# Changes to a nanobody at a helical site on a HEPN domain protein

An arginine stood out on the target's helical surface, its long, positively charged side chain set among glutamates and exposed leucines. The target was a HEPN domain protein from Desulfurococcaceae, and the binder was a nanobody. All structures and effects on binding described here were computed, not measured.

Target sequence: MSMEYVDLLRSRAKRYLESALNNLLSNRFDVAIVEAEIASQLALKALIAKIGFEPPRTHMVRQLFSFIIDNRLLPENMLNIIRNYVKKNREKLIILERARIVGQYGASDVDRDEAEIAVNTAREVLGVVEKLWEMVV

Starting nanobody: QVQLQESGGGLVQAGGSLRLSCAASGYIDNIELMGWYRQAPGKEREFVAAIMDFGIIAYADSVKGRFTISRDNAKNTVYLQMNSLKPEDTAVYYCAAGRGLLGSFDYWGQGTQVTVSS

Here is the predicted structure of the unmutated complex.
């Protein structure tokens, strides 16, 4: 994967988070959670590509984290950052993973609390990616 | 625990510019989201612009391309550069700040009046 395409994936992840934040703050909660999920998976795929690997086809955020951990794609100190984050935030990550389906096809309106959790979790995922980005040569 | 102080409001002719500032003080260690809302008389408070970590910025559609939000982390201050002002932009502008993981605003300033005359 070219470095230009890696940078494009990273830029798209930021754009989706910006859109998710706008939709959250404009009370469009169903759209906000969909975009939060997209931002998170693109950020992790961009990191995997930056490391030099083809991102797996899954959209599941925890599966993308597990891909990095299980294949030991980073030094152990960086893997521990990911392990600690995932362990602490399992329930929020499950909410985030479901957000695309819930926001598009859910039978009930998305409330503010759900949207805040999803957008904040996406922000945290991008934060983990950004921290590791600076550490990867 | 967090105090927000707006400045820079005033009267300006249509097409003009103003720059709002909002300084945060107090217990600010976990302030990760800052932004601006506005409220015209008889209307609900509406989102204008927000800025968070990693350069993530959001704008309301009505101000996109005319307003620019920026942040000076050393001063714990957020700015709103307002260009090409219209009478519709007349409102009280409120600075807002949010902590951590929630993405919502916990703290609000007292507001500063912006009046745009024809």
């Amino acid at each position: 994967m070219s470095m230009e395409y890696v940078d494009l994936l990273r830029s798209r992840a930021k754009r989706y988070l910006e859109s998710a934040l706008n939709n959250l703050l404009s009370n469009r909660f169903d759209v906000a959670i969909v975009e939060a999920e997209i931002a998170s998976q693109l950020a992790l795929k961009a990191l995997i590509a930056k490391i030099g690997f083809e991102p797996p086809r899954t959209h599941m955020v925890r599966q993308l984290f597990s891909f990095i951990i299980d294949n030991r794609l980073l030094p152990e100190n960086m893997l521990n950052i990911i392990r600690n984050y995932v362990k602490k935030n399992r329930e929020k990550l499950i909410i985030l993973e479901r957000a695309r389906i819930v926001g598009q096809y859910g039978a009930s309106d998305v409330d503010r609390d759900e949207a805040e959790i999803a957008v904040n979790t996406a922000r945290e995922v991008l934060g983990v990616v950004e921290k590791l980005w600076e550490m990867v040569v | 625990q967090v105090q927000l102080q707006e400045s820079g409001g005033g009267l300006v002719q249509a097409g003009g510019s103003l720059r709002l500032s909002c300084a945060a003080s107090g217990y600010i260690d976990n302030i990760e989201l800052m932004g601006w809302y506005r409220q015209a008389p008889g209307k609900e408070r509406e989102f204008v612009a927000a800025i968070m970590d990693f350069g993530i910025i959001a704008y309301a559609d009505s101000v996109k391309g005319r307003f620019t939000i920026s942040r000076d982390n050393a001063k714990n201050t957020v700015y709103l550069q307002m260009n090409s002002l219209k009478p519709e932009d007349t409102a009280v502008y409120y600075c807002a700040a949010g902590r951590g993981l929630l993405g919502s605003f916990d703290y609000w300033g007292q507001g500063t009046q912006v009046t745009v005359s024809s």

Residues were numbered sequentially along each chain, not by an antibody scheme. Each variant was made from, and compared with, the best design up to that point, called the parent sequence.

## p.Leu102Arg

Leu102, in the binder's CDR3 loop, only grazed target Glu116 and Asn120. With arginine there, the variant scored level with the parent sequence, and the change was not kept. Arg102 merely brushed target Glu116, so the opposite charges apparently formed no useful pair.

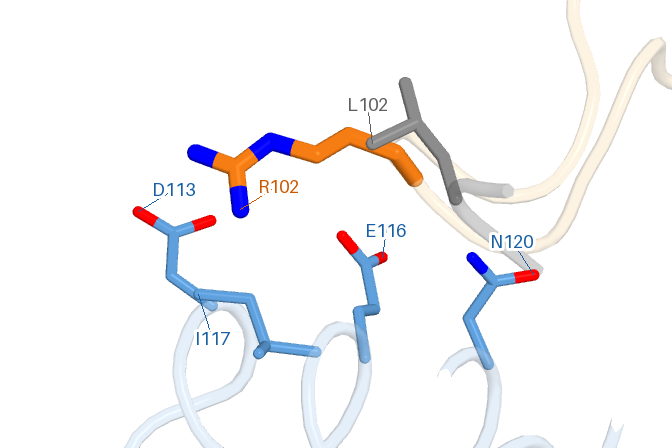
Close-up of p.Leu102Arg, with the old side chain in gray, the new one in orange, and target Asp113, Glu116, Ile117 and Asn120 in blue. In every panel, a dashed line is a polar contact in that particular model; the text follows the consensus of the predictions, so the two can differ.

## p.Glu32Thr + p.Gly55Glu

In the binder, CDR1 Glu32 formed a salt bridge with the target arginine, Arg123, while CDR2 Gly55 lightly touched target Glu18. Changing both made no appreciable difference, and the parent sequence stood. Thr32 lay against target Arg123, and Glu55 skimmed target Lys14 and Glu18. Packing may have compensated for the lost salt bridge.

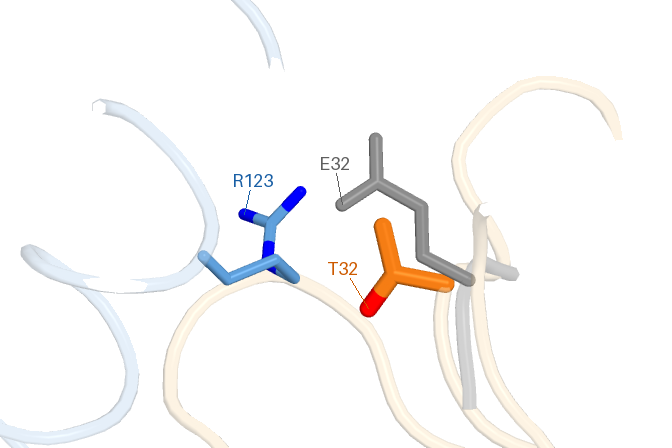
The p.Glu32Thr change beside target Arg123.

## p.Ser104Glu + p.Phe105Trp

These CDR3 neighbours made only marginal contacts, Ser104 with target Glu116 and Phe105 with target Leu25. The variant scored below the parent sequence and was dropped. Binder Glu104 found no stable partner, and Trp105 still only grazed target Leu25. Repulsion from target Glu116 was a plausible cause, although the bulkier ring could also have contributed.

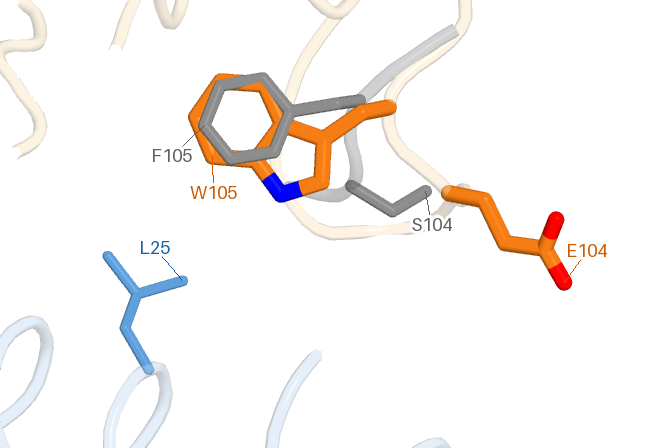
The p.Ser104Glu + p.Phe105Trp changes near target Leu25, with the old binder laid onto the new pose.

## p.Ile56Trp

Ile56 of CDR2 rested against target Lys14, Leu17 and Glu18. Tryptophan scored far below the parent sequence and was discarded. The complex could not be modelled with confidence, leaving the new contacts unknown. The broad indole probably did not fit a space that suited a compact aliphatic side chain.

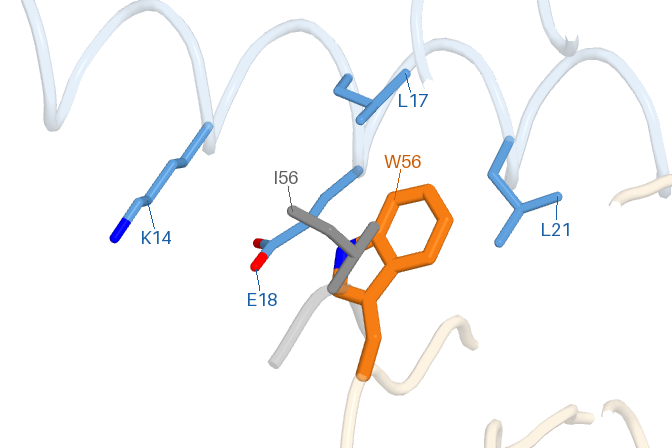
The p.Ile56Trp change with target Lys14, Leu17, Glu18 and Leu21.

## p.Ala50Leu + p.Leu101Glu

CDR2 Ala50 scarcely reached target Leu25, whereas CDR3 Leu101 packed against target Glu124 and made a backbone hydrogen bond to target Asn120. This pair of changes scored far below the parent sequence and was not retained. No reliable pose emerged. Crowding at binder position 50 or a new negative charge near target Glu124 could each have been responsible.

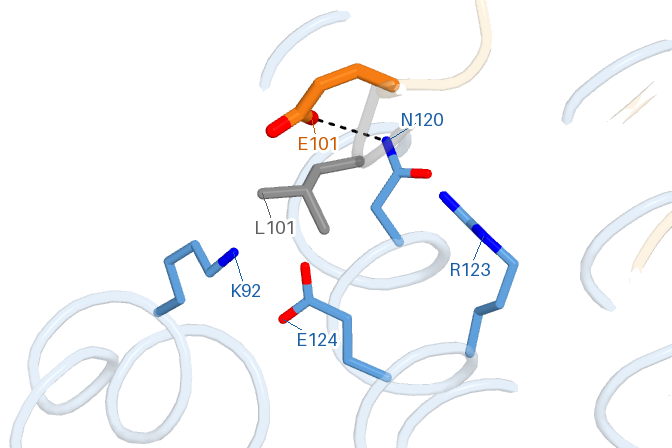
The p.Leu101Glu change with target Lys92, Asn120, Arg123 and Glu124.

## p.Ile56His

Histidine replaced the CDR2 isoleucine that lay across target Lys14, Leu17 and Glu18. It scored far below the parent sequence and was set aside. His56 packed against target Leu17 and Glu18 and hydrogen-bonded to the latter, but lost target Lys14. Binder Tyr59 also gained a backbone hydrogen bond to target Asn22. Together with the tryptophan result, this suggested that aliphatic shape mattered more here than added hydrogen bonds.

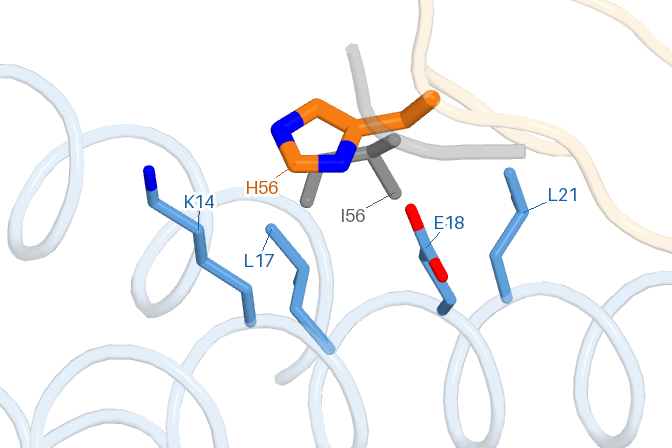
The p.Ile56His change among target Lys14, Leu17, Glu18 and Leu21.

## p.Leu102Tyr

Binder Leu102, in glancing contact with target Glu116 and Asn120, became tyrosine. The variant scored on a par with the parent sequence, which remained in place. The ring settled against target Ile117, and binder Tyr59 gained a backbone hydrogen bond to target Asn22. The contacts did not explain why these additions brought no benefit.

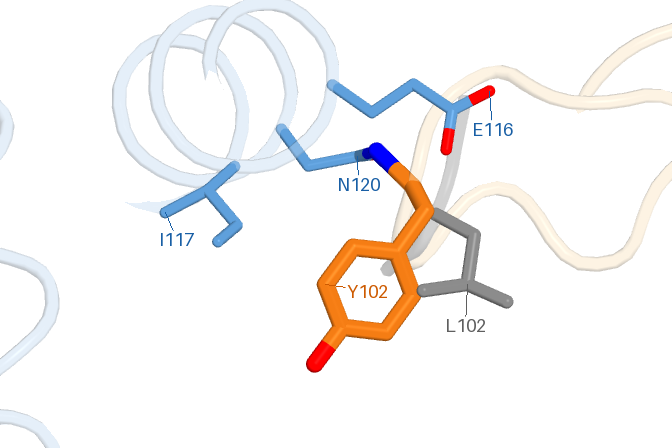
The p.Leu102Tyr change near target Glu116, Ile117 and Asn120.

## p.Tyr59Phe

This change removed the hydroxyl from CDR2 Tyr59, which only brushed target Asn22. It scored about the same as the parent sequence and was not adopted. Phe59 made a backbone hydrogen bond to target Asn22, as tyrosine had in other variants, so the hydroxyl seemed dispensable.

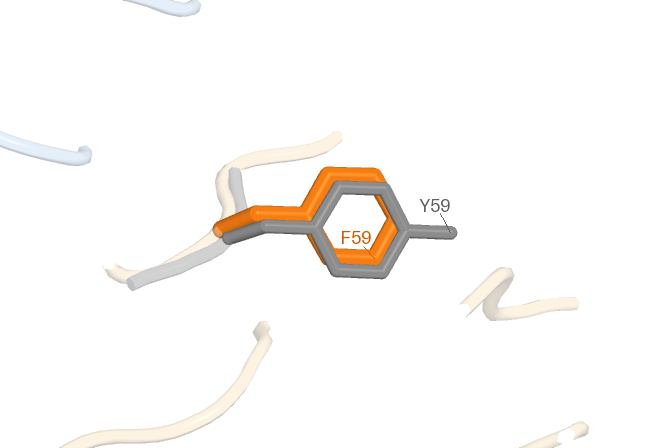
The p.Tyr59Phe change, with no target residue close enough to be drawn.

## p.Ala58Tyr + p.Gly103Asn

CDR2 Ala58 sat against target Leu21 and Asn22, while CDR3 Gly103 had no persistent target contact. Scoring far below the parent sequence, the variant was discarded. Its placement on the target was uncertain. A tyrosine ring may have overfilled the space occupied by alanine's methyl group, but an effect of the asparagine on the loop could not be excluded.

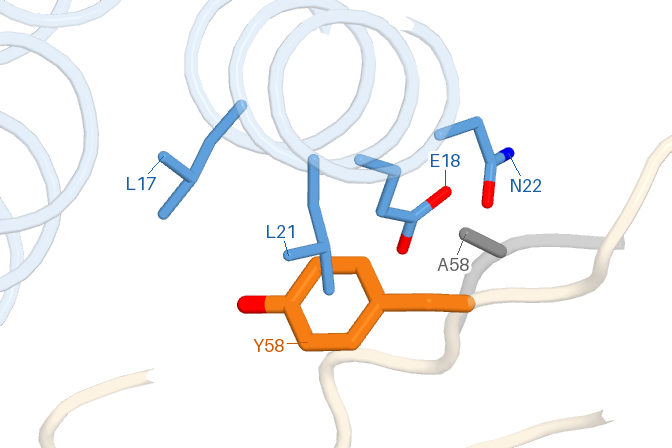
The p.Ala58Tyr change with target Leu17, Glu18, Leu21 and Asn22.

## p.Glu32Val + p.Leu101Ile

Branched hydrophobic residues replaced binder Glu32, the salt-bridge partner of target Arg123, and binder Leu101, which contacted target Asn120 and Glu124. The variant scored above the parent sequence and took its place. Val32 packed against target Arg123, while Ile101 exchanged the leucine's contacts for packing across target Glu116, Val119, Asn120 and Arg123. Binder Leu102 also settled onto target Glu116. Broader nonpolar contact around the arginine probably helped, though neither change was tested alone.

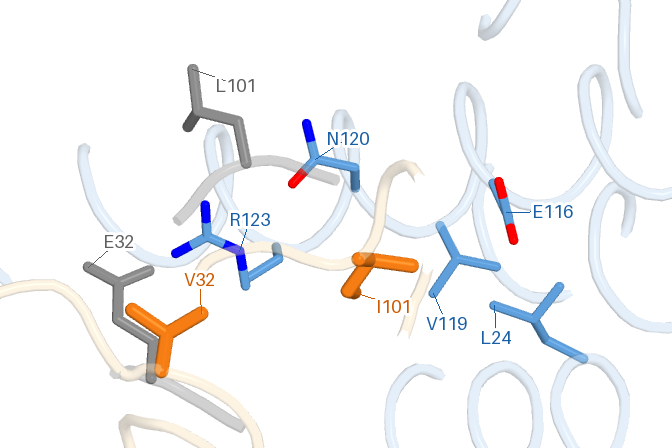
The p.Glu32Val + p.Leu101Ile changes with target Leu24, Glu116, Val119, Asn120 and Arg123, the old binder laid onto the new pose.

## p.Phe54Ser

CDR2 Phe54 covered target Leu126, Gly127 and Glu130 and made a backbone hydrogen bond to target Lys14. Serine scored below the parent sequence and was not kept. It held no lasting contact, and binder Met52 lost its packing against target Leu17. Because glycine lacks a side chain, target Gly127 likely left a hollow that serine was too small to fill.

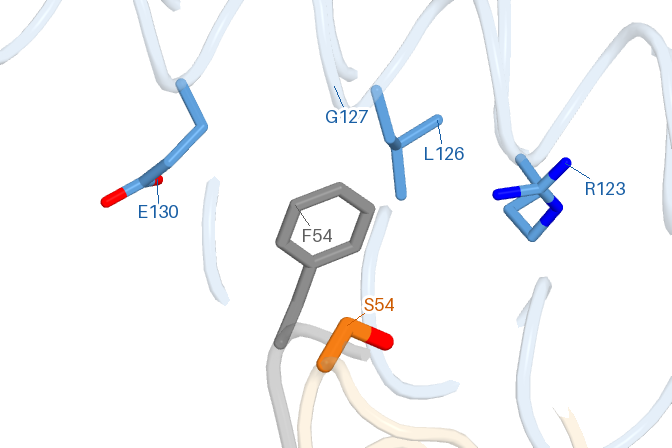
The p.Phe54Ser change with target Arg123, Leu126, Gly127 and Glu130.

## p.Leu33Tyr

Leu33 of CDR1 made a hydrophobic contact with target Leu21. The tyrosine variant scored below the parent sequence and was dropped. Tyr33 had no stable hold on the target, binder Met52 lost target Leu17, and binder Ile101 lost its packing against target Val119 and Asn120. The larger ring may thus have disturbed the seating of both other loops.

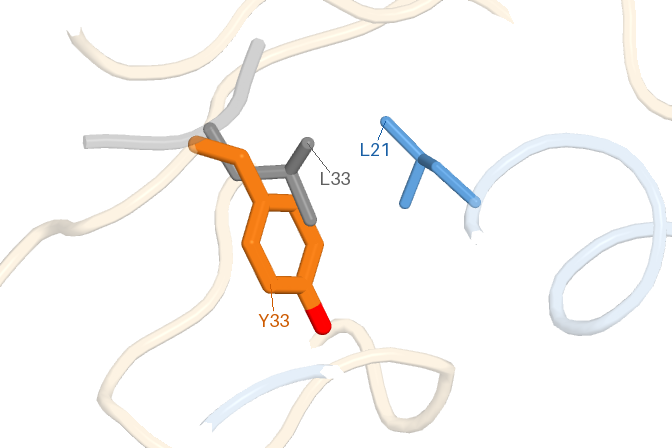
The p.Leu33Tyr change beside target Leu21.

## p.Ile57Thr

Threonine replaced CDR2 Ile57, which made a backbone hydrogen bond to target Glu18. The two designs scored alike, so the parent sequence was retained. Thr57 only grazed target Glu18, and binder Ile101 no longer packed against target Arg123. Neither lost contact appeared decisive.

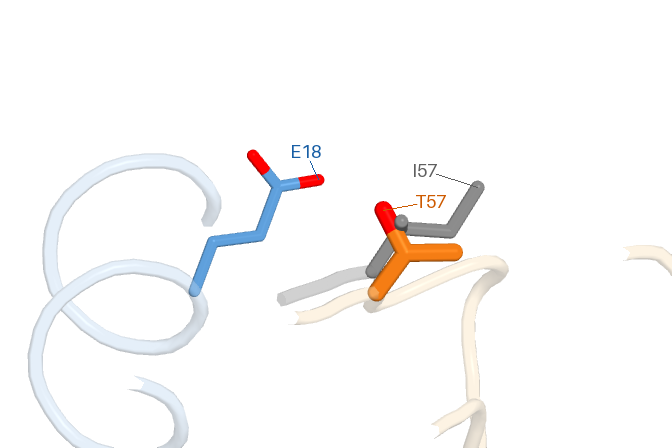
The p.Ile57Thr change beside target Glu18.

## p.Phe54Gly + p.Gly103Arg

Binder Phe54 lay over target Leu126, Gly127 and Glu130, with a backbone hydrogen bond to target Lys14. In this parent sequence, binder Gly103 had a backbone hydrogen bond to target Glu116. The double change scored below the parent sequence and was set aside. Arg103 preserved its backbone bond, whereas Gly54 made no steady contact. Loss of the ring was the likelier cause, in keeping with the serine result, although the arginine was not tested separately.

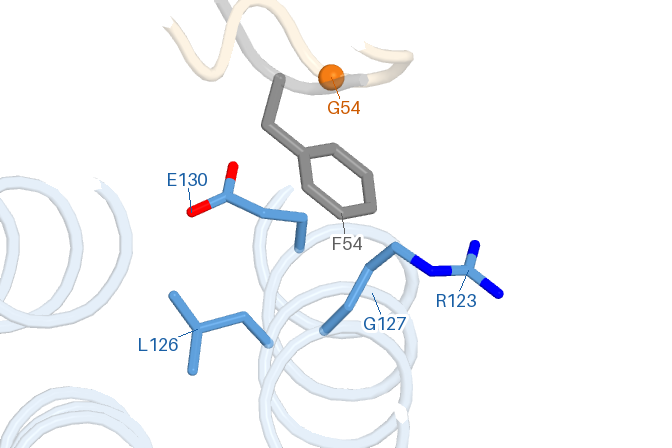
The p.Phe54Gly change with target Arg123, Leu126, Gly127 and Glu130.

## p.Gly103Pro

Proline replaced the CDR3 glycine whose backbone hydrogen-bonded to target Glu116. This variant scored above the parent sequence, and the change was carried forward. Pro103 lost the hydrogen bond and only brushed target Glu116, so the contacts did not account for the gain. Proline restricts backbone motion and may have favored a loop shape suited to the site.

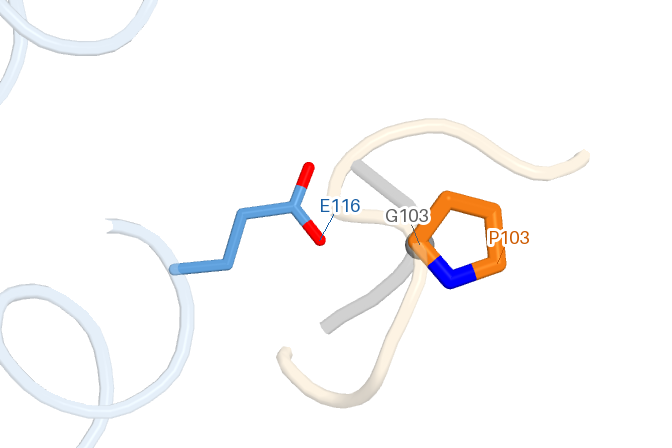
The p.Gly103Pro change beside target Glu116.

## p.Ser104Leu

By this stage, binder Ser104 packed against target Glu116 and hydrogen-bonded to it through both backbone and side chain. Leucine scored above the parent sequence and was kept. Leu104 retained the packing and backbone bond and also reached target Leu24.

Elsewhere, binder Phe54 gained packing against target Leu17, as did binder Ile56 against target Leu21, and binder Ile57 regained its backbone bond to target Glu18. Packing was lost between binder Phe54 and target Arg123, and between binder Phe105 and target Leu25. Covering an exposed leucine probably outweighed the loss of serine's side-chain hydrogen bond.

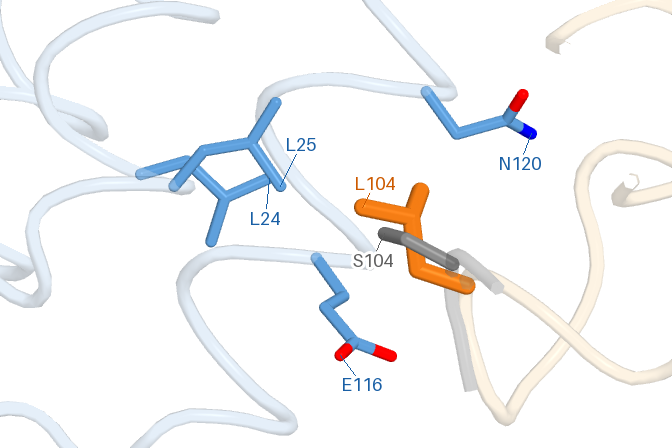
The p.Ser104Leu change with target Leu24, Leu25, Glu116 and Asn120.

## p.Phe54Leu + p.Leu102Thr

Binder Phe54 contacted target Lys14, Leu17, Leu126, Gly127 and Glu130, and binder Leu102 lay against target Asp113, Glu116 and Ile117. The variant scored level with the parent sequence and was not adopted. Leu54 still covered target Leu126, Gly127 and Glu130, while Thr102 only skimmed its predecessor's partners. Binder Phe105 regained target Leu25, and binder Gly100 lost a backbone hydrogen bond to target Asn120. Unlike serine or glycine, leucine seemed to supply enough hydrophobic bulk at position 54.

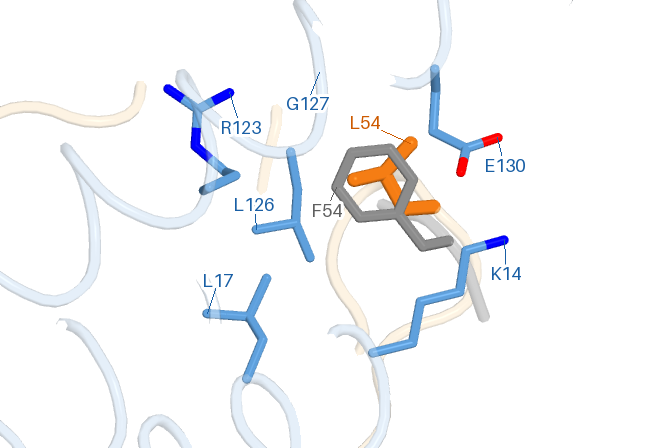
The p.Phe54Leu change with target Lys14, Leu17, Arg123, Leu126, Gly127 and Glu130.

## p.Glu32Val + p.Leu101Ile + p.Gly103Pro + p.Ser104Leu

The best design overall combined these four changes. It scored far above the starting nanobody, and its interface was predicted with confidence.

Final sequence: QVQLQESGGGLVQAGGSLRLSCAASGYIDNIVLMGWYRQAPGKEREFVAAIMDFGIIAYADSVKGRFTISRDNAKNTVYLQMNSLKPEDTAVYYCAAGRGILPLFDYWGQGTQVTVSS

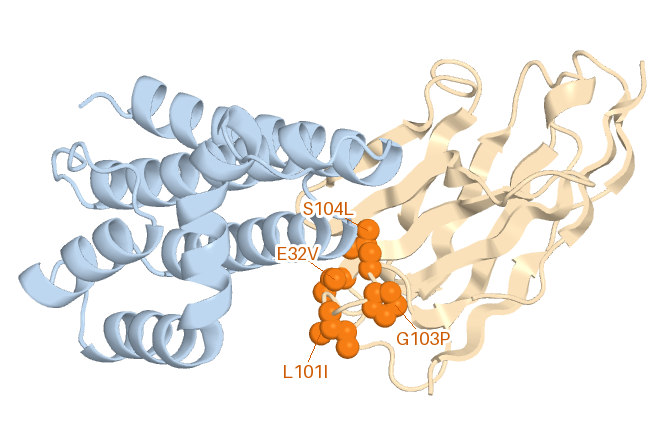
The whole final complex, with the target in pale blue, the binder in pale orange and the side chains that differ from the start as orange spheres.

The predictions favored a binder that laid hydrophobic side chains over the target's leucines and met its polar residues largely through backbone hydrogen bonds. Binder Leu33, Met52, Ile56 and Ala58 surrounded target Leu21, framework Phe47 covered target Leu25, and binder Leu104 reached target Leu24. Binder Ile57, Gly100 and Leu104 made backbone bonds to target Glu18, Asn120 and Glu116, respectively. Target Arg123 was flanked by binder Val32 and Met52 and formed a salt bridge with binder Asp53.

On the binder, the predicted preferences were for aliphatic residues at positions 33, 56 and 104, a sizeable hydrophobic residue at 54, and proline at 103. Val32 and Ile101 were favored as a pair, although Ile101 was not among the final interface contacts. Positions 57, 59 and 102 tolerated the changes tried.

The predictions argued against rings at binder positions 33 and 56 and very small residues at 54. Less certainly, because the evidence came from paired changes, they also disfavored added bulk at 50 and 58, and glutamate at 101 or 104, close to the target's own acidic residues.